The surface that this nanobody covered on its target, an antibiotic biosynthesis monooxygenase from Actinomycetes, ran along a helical stretch and onto a neighbouring strand. Acidic side chains clustered toward one end of the site, while several arginines lay toward the other.

Target sequence: MSVRIVLEMRVLDSCEPADFLREWDNVSKAVATFSGNLGQALGRSLLDDRIFFVTSDWIDEPSFRAFETSERQDELTAGLRSLRASARMNVQQILIEHKGDRP

Starting nanobody sequence: QVQLVESGGGLVQAGGSLRLSCAASGSLSNVREMGWYRQAPGKQRELVAAINIGGRLTYADSVKGRFTLSRDNAKNTVYLQMNSLKPEDTAVYYCNVFDNDEYWGQGTQVTVSS

Computed backbone of the complex, before any changes:
């Protein structure tokens, strides 16, 4: 079963949002090439504009864990960690998913 | 409820050594990464050294061969041995721990005089 990572990040007050977006975009493109990655999205909270959420979908948990422990993950994420004040991660097994009929 | 207690910073002459320590209090689960970042005035915070869940060590190019990161899992403590210090190593050094939540220390000043 596929898994979804939800990563909540609060950016540093000193961080310009455009710099954070650019860094995440570069990281996400690289992560998308990793075996088992199904895609990512970055959202900004409409309730607090200093908070951003990443969703990252993977074909299964072993594929995510291989990325999480990889040297490439270490190299890719250091820049994001430099720009954020805090983070919280949740790893979910997707049980049910529906797409809307009328996009 | 995790707190990070940093120690070992200070003023040192170029060529000298310091050993930073970061002890995590509280209960950590599934630690993904522990390490050190630094920030010099006017610069962006940068990775110095980290150890991931698989035990892989990562060092910034500027510190390779001079700095050594080690971890004591029993004490939830990470150490940074800094040898051959240079004035450009002057910065506030922050401990970073990421399990399901990310924690940062308050920072410890390292000042390397020429």

All structures and binding outcomes here were computed from modelled interfaces, not measured. Residues are numbered sequentially along each chain, without an antibody numbering scheme.

In the starting model, the binder's CDR2 loop lay against target residues T69 to D74. From CDR1, R32 and E33 formed salt bridges with target E68 and R81, respectively. CDR3 paired its backbone with the target strand, and framework residues rested on the helix around target R81.

The first design combined N52T in CDR2 with D101K in CDR3, and it scored below the starting nanobody. Binder N52 had hydrogen-bonded to target D74 and the backbone of T69, while binder D101 had formed a salt bridge with target R88. The variant could not be placed reliably, so its contacts were unknown. A lysine facing an arginine could have turned attraction into repulsion, although the two replacements were not assessed separately.

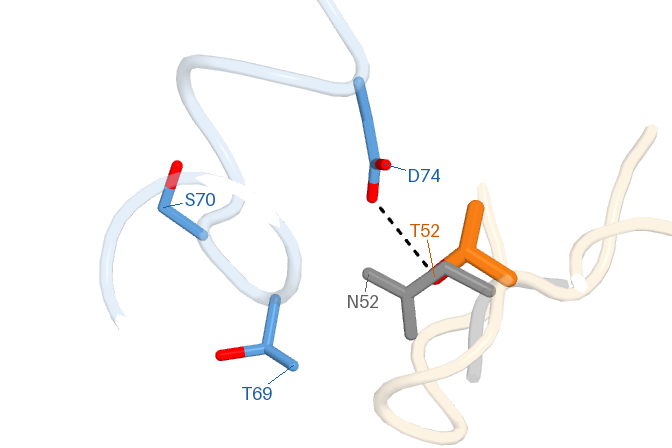
Binder N52T is shown near target T69, S70 and D74, with the old side chain in gray, the new one in orange and target residues in blue. Only one of the repeated predictions is pictured each time, with dashes for its possible hydrogen bonds; the text counts only contacts that most of the models share.

Pairing N52Y with F98T in CDR3 was predicted to be tolerated, with no clear gain over the start. The tyrosine rested against target D74 without the asparagine's hydrogen bonds, and binder position 98 only grazed the target before and after. Binder R32 lost its packing on target M89, but binder E102 gained a salt bridge with target R81, which may have offset the losses.

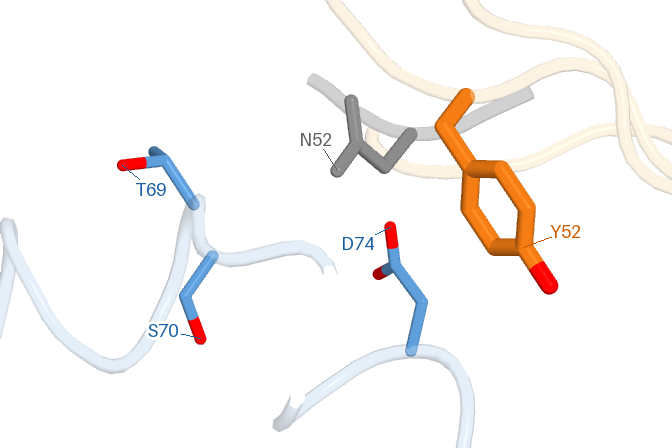
Binder N52Y is shown beside target T69, S70 and D74.

F98P with D101R brought a large predicted loss. The replacements removed a ring that lightly touched several target residues and the acid that paired with target R88, and no dependable pose emerged. Proline may have distorted CDR3, and arginine would have put a positive charge opposite another.

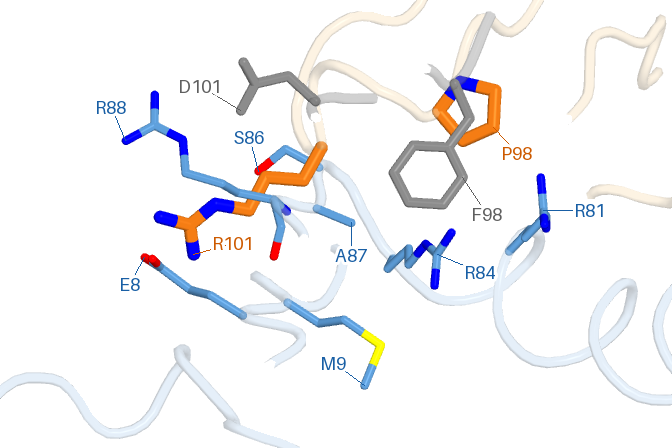
Binder F98P and D101R are overlaid on the earlier pose, near target R81, R84, A87 and R88.

A design carrying I53Y in CDR2 and D101P scored level with the start. Binder position 53 lost its packing on target T69, and the proline lay against target R88 in place of the salt bridge. Meanwhile, binder R45 gained hydrogen bonds to the backbone of target R81 and R84. An acid at 101 thus seemed dispensable in this setting, a reminder that removing a charge and reversing it are different changes.

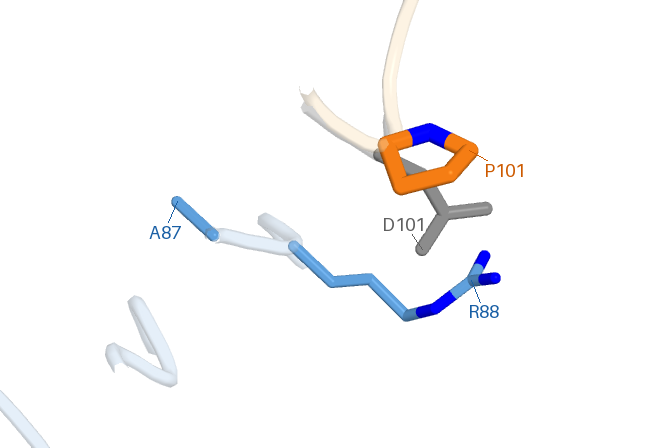
Binder D101P is shown with target A87 and R88.

Next came G54L in CDR2 and E102Y in CDR3, which together were expected to hurt severely. Binder G54 had only brushed target T69, whereas binder E102 had made a salt bridge with target R84 and a backbone hydrogen bond with A87. The variant's placement was uncertain. Losing the acid was a plausible cause, as was crowding from a leucine where there had been no side chain.

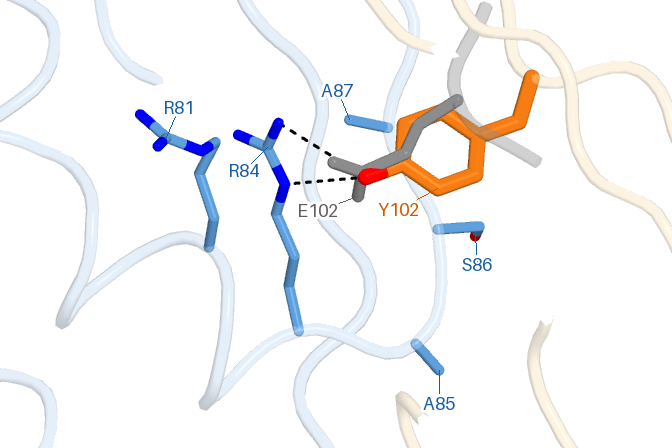
Binder E102Y is shown among target R81, R84 and A87.

With R56D in CDR2 and E102P, the nanobody scored far below the start. Binder R56 had formed a salt bridge with target D74, hydrogen-bonded to the T69 backbone and leaned on S70 and E71. No trustworthy new pose was available, but chemistry suggested two problems. Aspartate would face an acidic patch, and proline at 102 would lack both the negative charge and the backbone NH used in strand pairing.

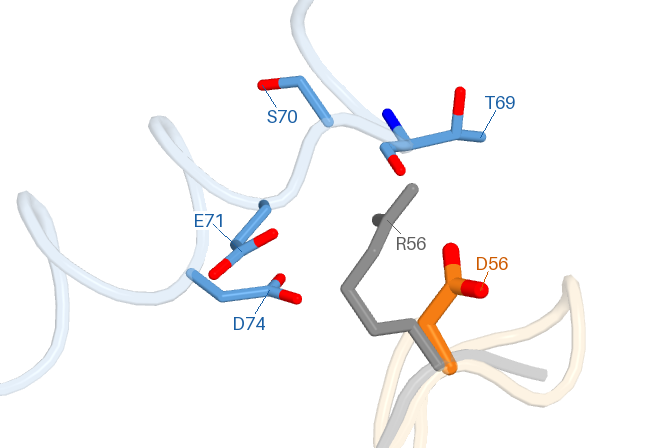
Binder R56D is overlaid on the earlier pose, beside target T69, S70, E71 and D74.

The replacements R32Y in CDR1 and N100L in CDR3 gave a predicted loss. Tyrosine exchanged the salt bridge to target E68 for hydrogen bonds to E68 and R65, removing a like-charge pairing with R65. Leucine kept the backbone hydrogen bond to target M89 and added packing there. These contacts looked reasonable, but perhaps did not repay the missing salt bridge or the packing lost between binder R45 and target S82.

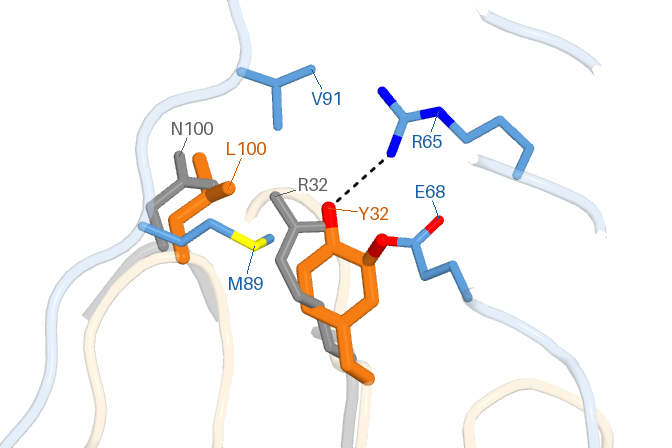
Binder R32Y and N100L are shown with target R65, E68 and M89.

F98G together with D101E was predicted to be damaging. The longer acid kept the salt bridge with target R88 and also packed against it, while glycine gave up the light contacts of binder F98. The contacts did not readily explain the loss, though glycine may have made CDR3 too flexible.

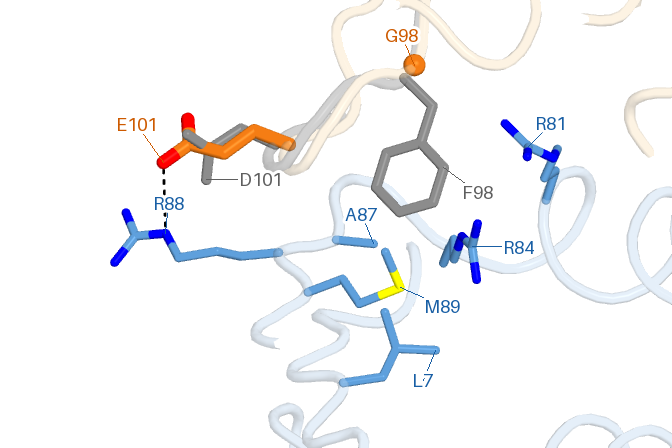
Binder F98G and D101E are shown near target R81, R84, R88 and M89.

The design with N52W and F98L scored below the starting nanobody, which remained the best design so far. Tryptophan lay against target D74 and R81 but made neither of the asparagine's hydrogen bonds, and leucine only skimmed target R81 and R84. Tyrosine at 52 had shed the same bonds in a tolerated design, so the greater bulk of tryptophan or the change at 98 may have mattered here.

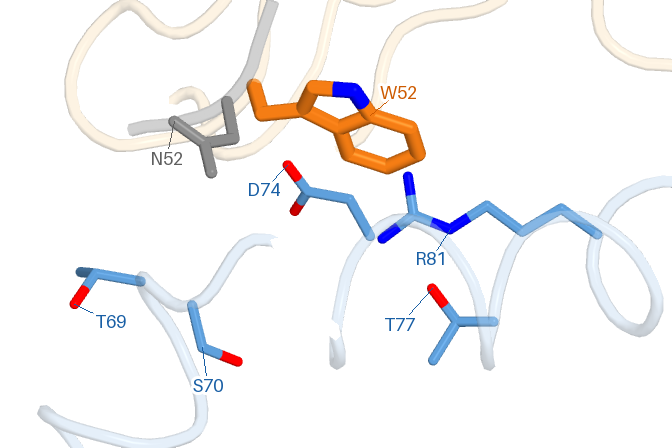
Binder N52W is shown with target T69, D74 and R81.

Combining N52T with T58R, both in CDR2, produced a predicted gain and became the best design so far. Binder T52 kept a hydrogen bond and packing with target D74, and binder R58 packed on that same aspartate, which the old threonine had hardly reached. Binder I53 also gained packing on target E68, and binder E102 a salt bridge with target R81. A long, positive side chain plausibly suited this acidic patch. The result also suggested that D101K had been the liability in the first design.

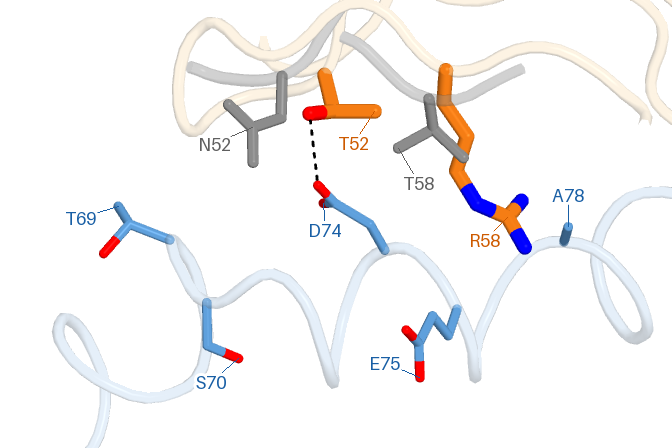
Binder N52T and T58R are shown near target T69, D74, E75 and A78.

On this new background, T52H with the reversion R58T left predicted binding about unchanged. Histidine preserved the hydrogen bond and packing with target D74, while threonine at 58 again made only glancing contact. Arginine was therefore not indispensable, at least alongside histidine. Binder T52 and R58 were retained.

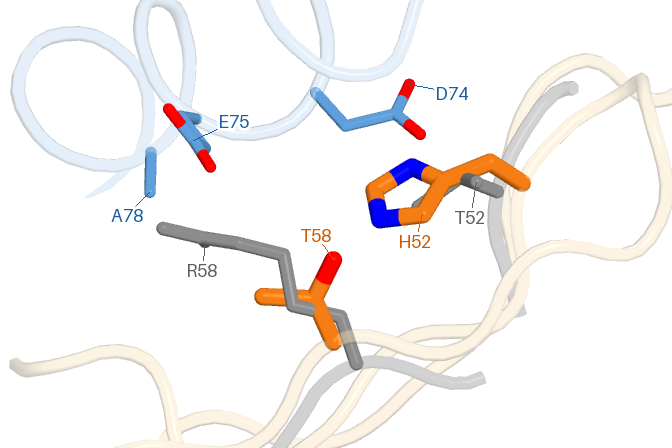
Binder T52H and R58T are shown beside target D74, E75 and A78.

N100K and D101E were predicted to be tolerated, but offered no advantage and were not kept. Lysine maintained the backbone hydrogen bond with target M89, as a main-chain contact can survive a change of side chain. Glutamate maintained the salt bridge with target R88, which pointed toward F98G as the likelier problem in the earlier design containing D101E.

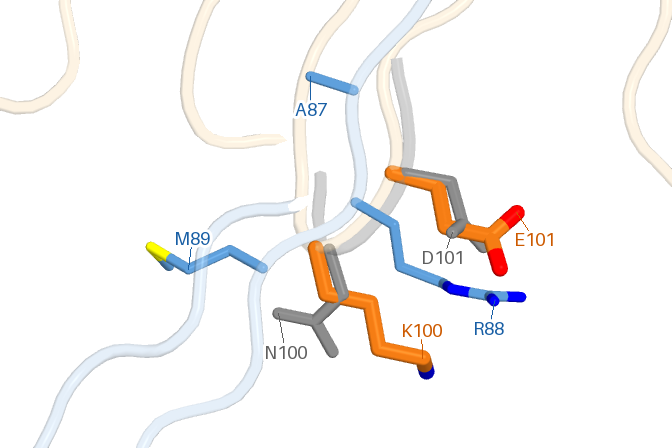
Binder N100K and D101E are shown along target A87, R88 and M89.

R32K with G54A was expected to help, and both replacements were carried forward. Like arginine, lysine formed a salt bridge with target E68 while sitting near target R65, though it did not pack on M89 in this model. Alanine, like glycine, scarcely touched target T69, but neighbouring binder I53 regained packing there. The contacts explained little of the gain; one possibility was that alanine steadied the CDR2 turn.

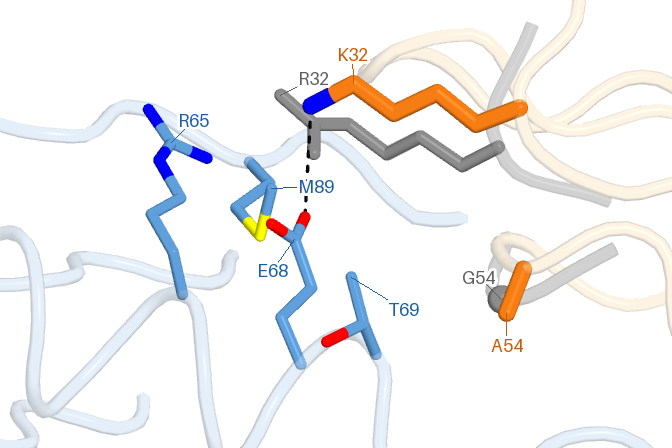
Binder R32K and G54A are shown with target R65, E68, T69 and M89.

The following design added E33F in CDR1 and N96T in CDR3. It scored above the best design so far and took its place. Phenylalanine packed against target R81 where glutamate had formed a salt bridge, and position 96 lost its faint contact with that arginine. Binder Y37 gained a hydrogen bond to the backbone of target A78 and packing on S82, and binder R58 reached target E75, while binder L47 lost its packing on target A78. An aromatic ring can lie against an arginine's flat head or aliphatic stem, and with binder E102 already pairing with target R81, a second acid may have been redundant.

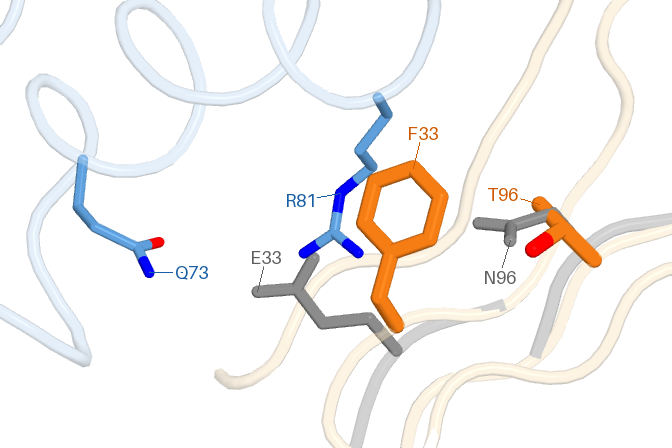
Binder E33F and N96T are shown near target Q73 and R81.

A design with I53H and R58Y showed a predicted loss. Histidine still touched target T69 but lost the isoleucine's packing on E68, and tyrosine made no lasting contact where arginine had lain across target D74 and E75. Binder K32, which by then packed on target M89, lost that contact too. Thinner coverage of the acidic patch was a likely explanation.

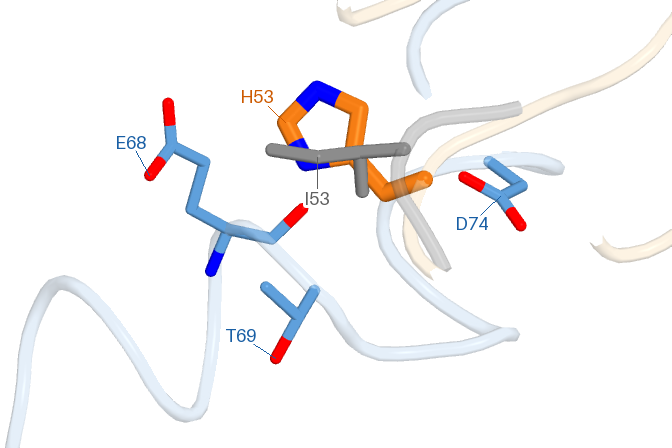
Binder I53H is shown beside target E68, T69 and D74.

T52S with D101E made no clear predicted difference, so the best design so far stood. Serine kept the hydrogen bond to target D74 without threonine's packing, and glutamate kept the salt bridge to target R88. Both conservative replacements preserved the polar group that met the target.

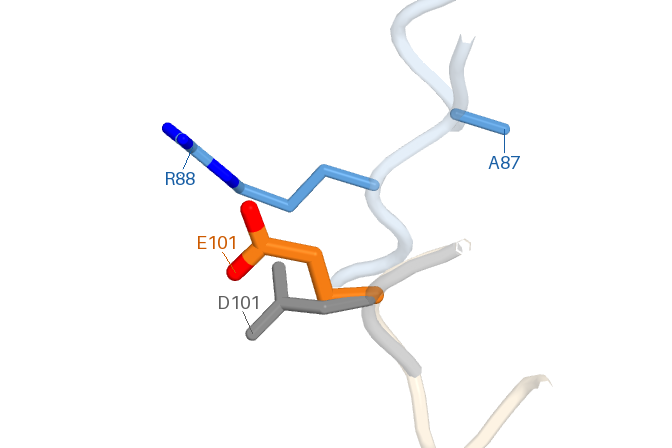
Binder D101E is shown next to target A87 and R88.

Introducing F98W and E102V was predicted to be highly damaging. In the best design so far, binder F98 packed on target M89, while binder E102 bridged target R81 and R84 and lay against S86 and A87. The variant had no reliable placement. Valine could not have supplied those salt bridges, and tryptophan may have been too large. Every design that removed E102 had fared very poorly, though always with a second replacement present.

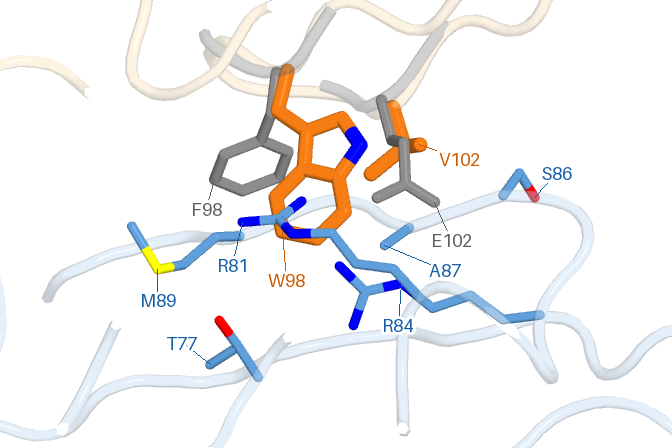
Binder F98W and E102V are overlaid on the earlier pose, near target R81, R84, A87 and M89.

F33Q combined with R58Y scored far below the best design so far. Glutamine hydrogen-bonded to target R81 in place of the ring's packing, and tyrosine again failed to engage target D74 and E75. The loss exceeded that of the other R58Y design, suggesting that aromatic packing at binder position 33 was worth more than a hydrogen bond.

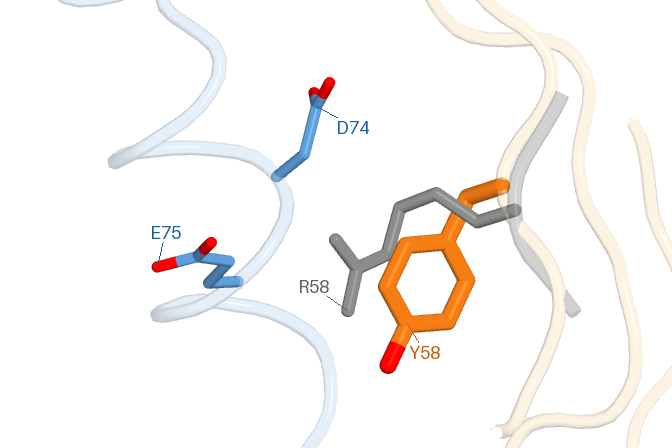
Binder R58Y is shown with target D74 and E75.

A54F and F98E together were expected to hurt. The new phenylalanine packed on target T69, and the glutamate traded packing on target M89 for a salt bridge with R81. Elsewhere, binder K32 came away from target M89, binder I53 from target E68, and binder W104 lost a hydrogen bond to the backbone of target A85. The new contacts apparently came at the expense of the surrounding fit.

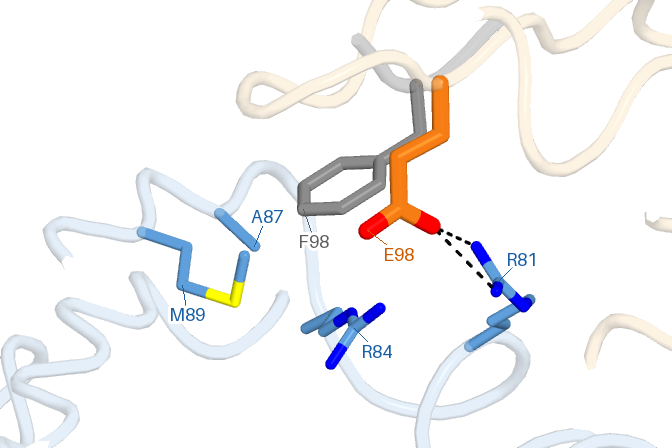
Binder F98E is shown among target R81, R84, A87 and M89.

The best design overall carried R32K, E33F, N52T, G54A, T58R and N96T. Its interface was modelled with confidence, and it represented a large predicted gain over the start.

Final nanobody sequence: QVQLVESGGGLVQAGGSLRLSCAASGSLSNVKFMGWYRQAPGKQRELVAAITIAGRLRYADSVKGRFTLSRDNAKNTVYLQMNSLKPEDTAVYYCTVFDNDEYWGQGTQVTVSS

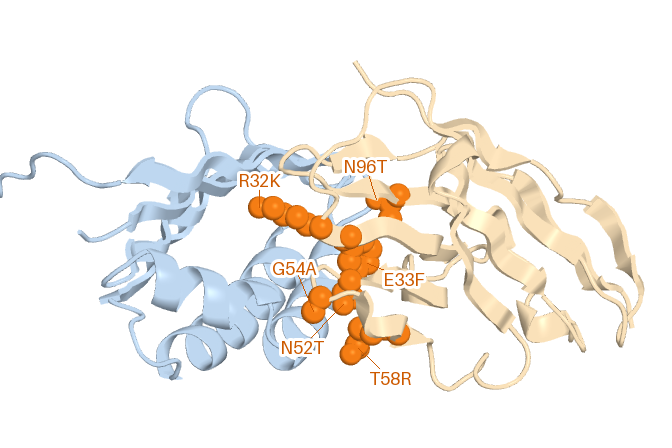
The whole final complex is shown with the target in pale blue, the binder in pale orange and the side chains that differ from the start as orange spheres.

Against the acidic end of this target, the predictions favored positive and compact polar side chains. Binder K32 paired with target E68, binder R56 paired with target D74, and binder R58 lay over target D74 and E75. Position 52 suited a hydrogen-bonding partner for target D74, such as threonine, serine or histidine, with isoleucine packing at 53 and a small residue at 54. Around target R81, the favored arrangement was an aromatic ring at binder position 33, supported by framework Y37, with glutamate at 102 bridging target R81 and R84. Along the strand, binder positions 100 and 102 supplied backbone hydrogen bonds, F98 packed on target M89, and either acid at 101 complemented target R88, although proline was tolerated there.

The predictions disfavored designs with a positive charge at binder position 101, an acid at 56, tyrosine at 32 or 58, glutamine at 33, tryptophan at 52, most replacements of F98 and, above all, the loss of E102. Because replacements came in pairs, these preferences remained inferences about individual positions, firmest where different designs agreed.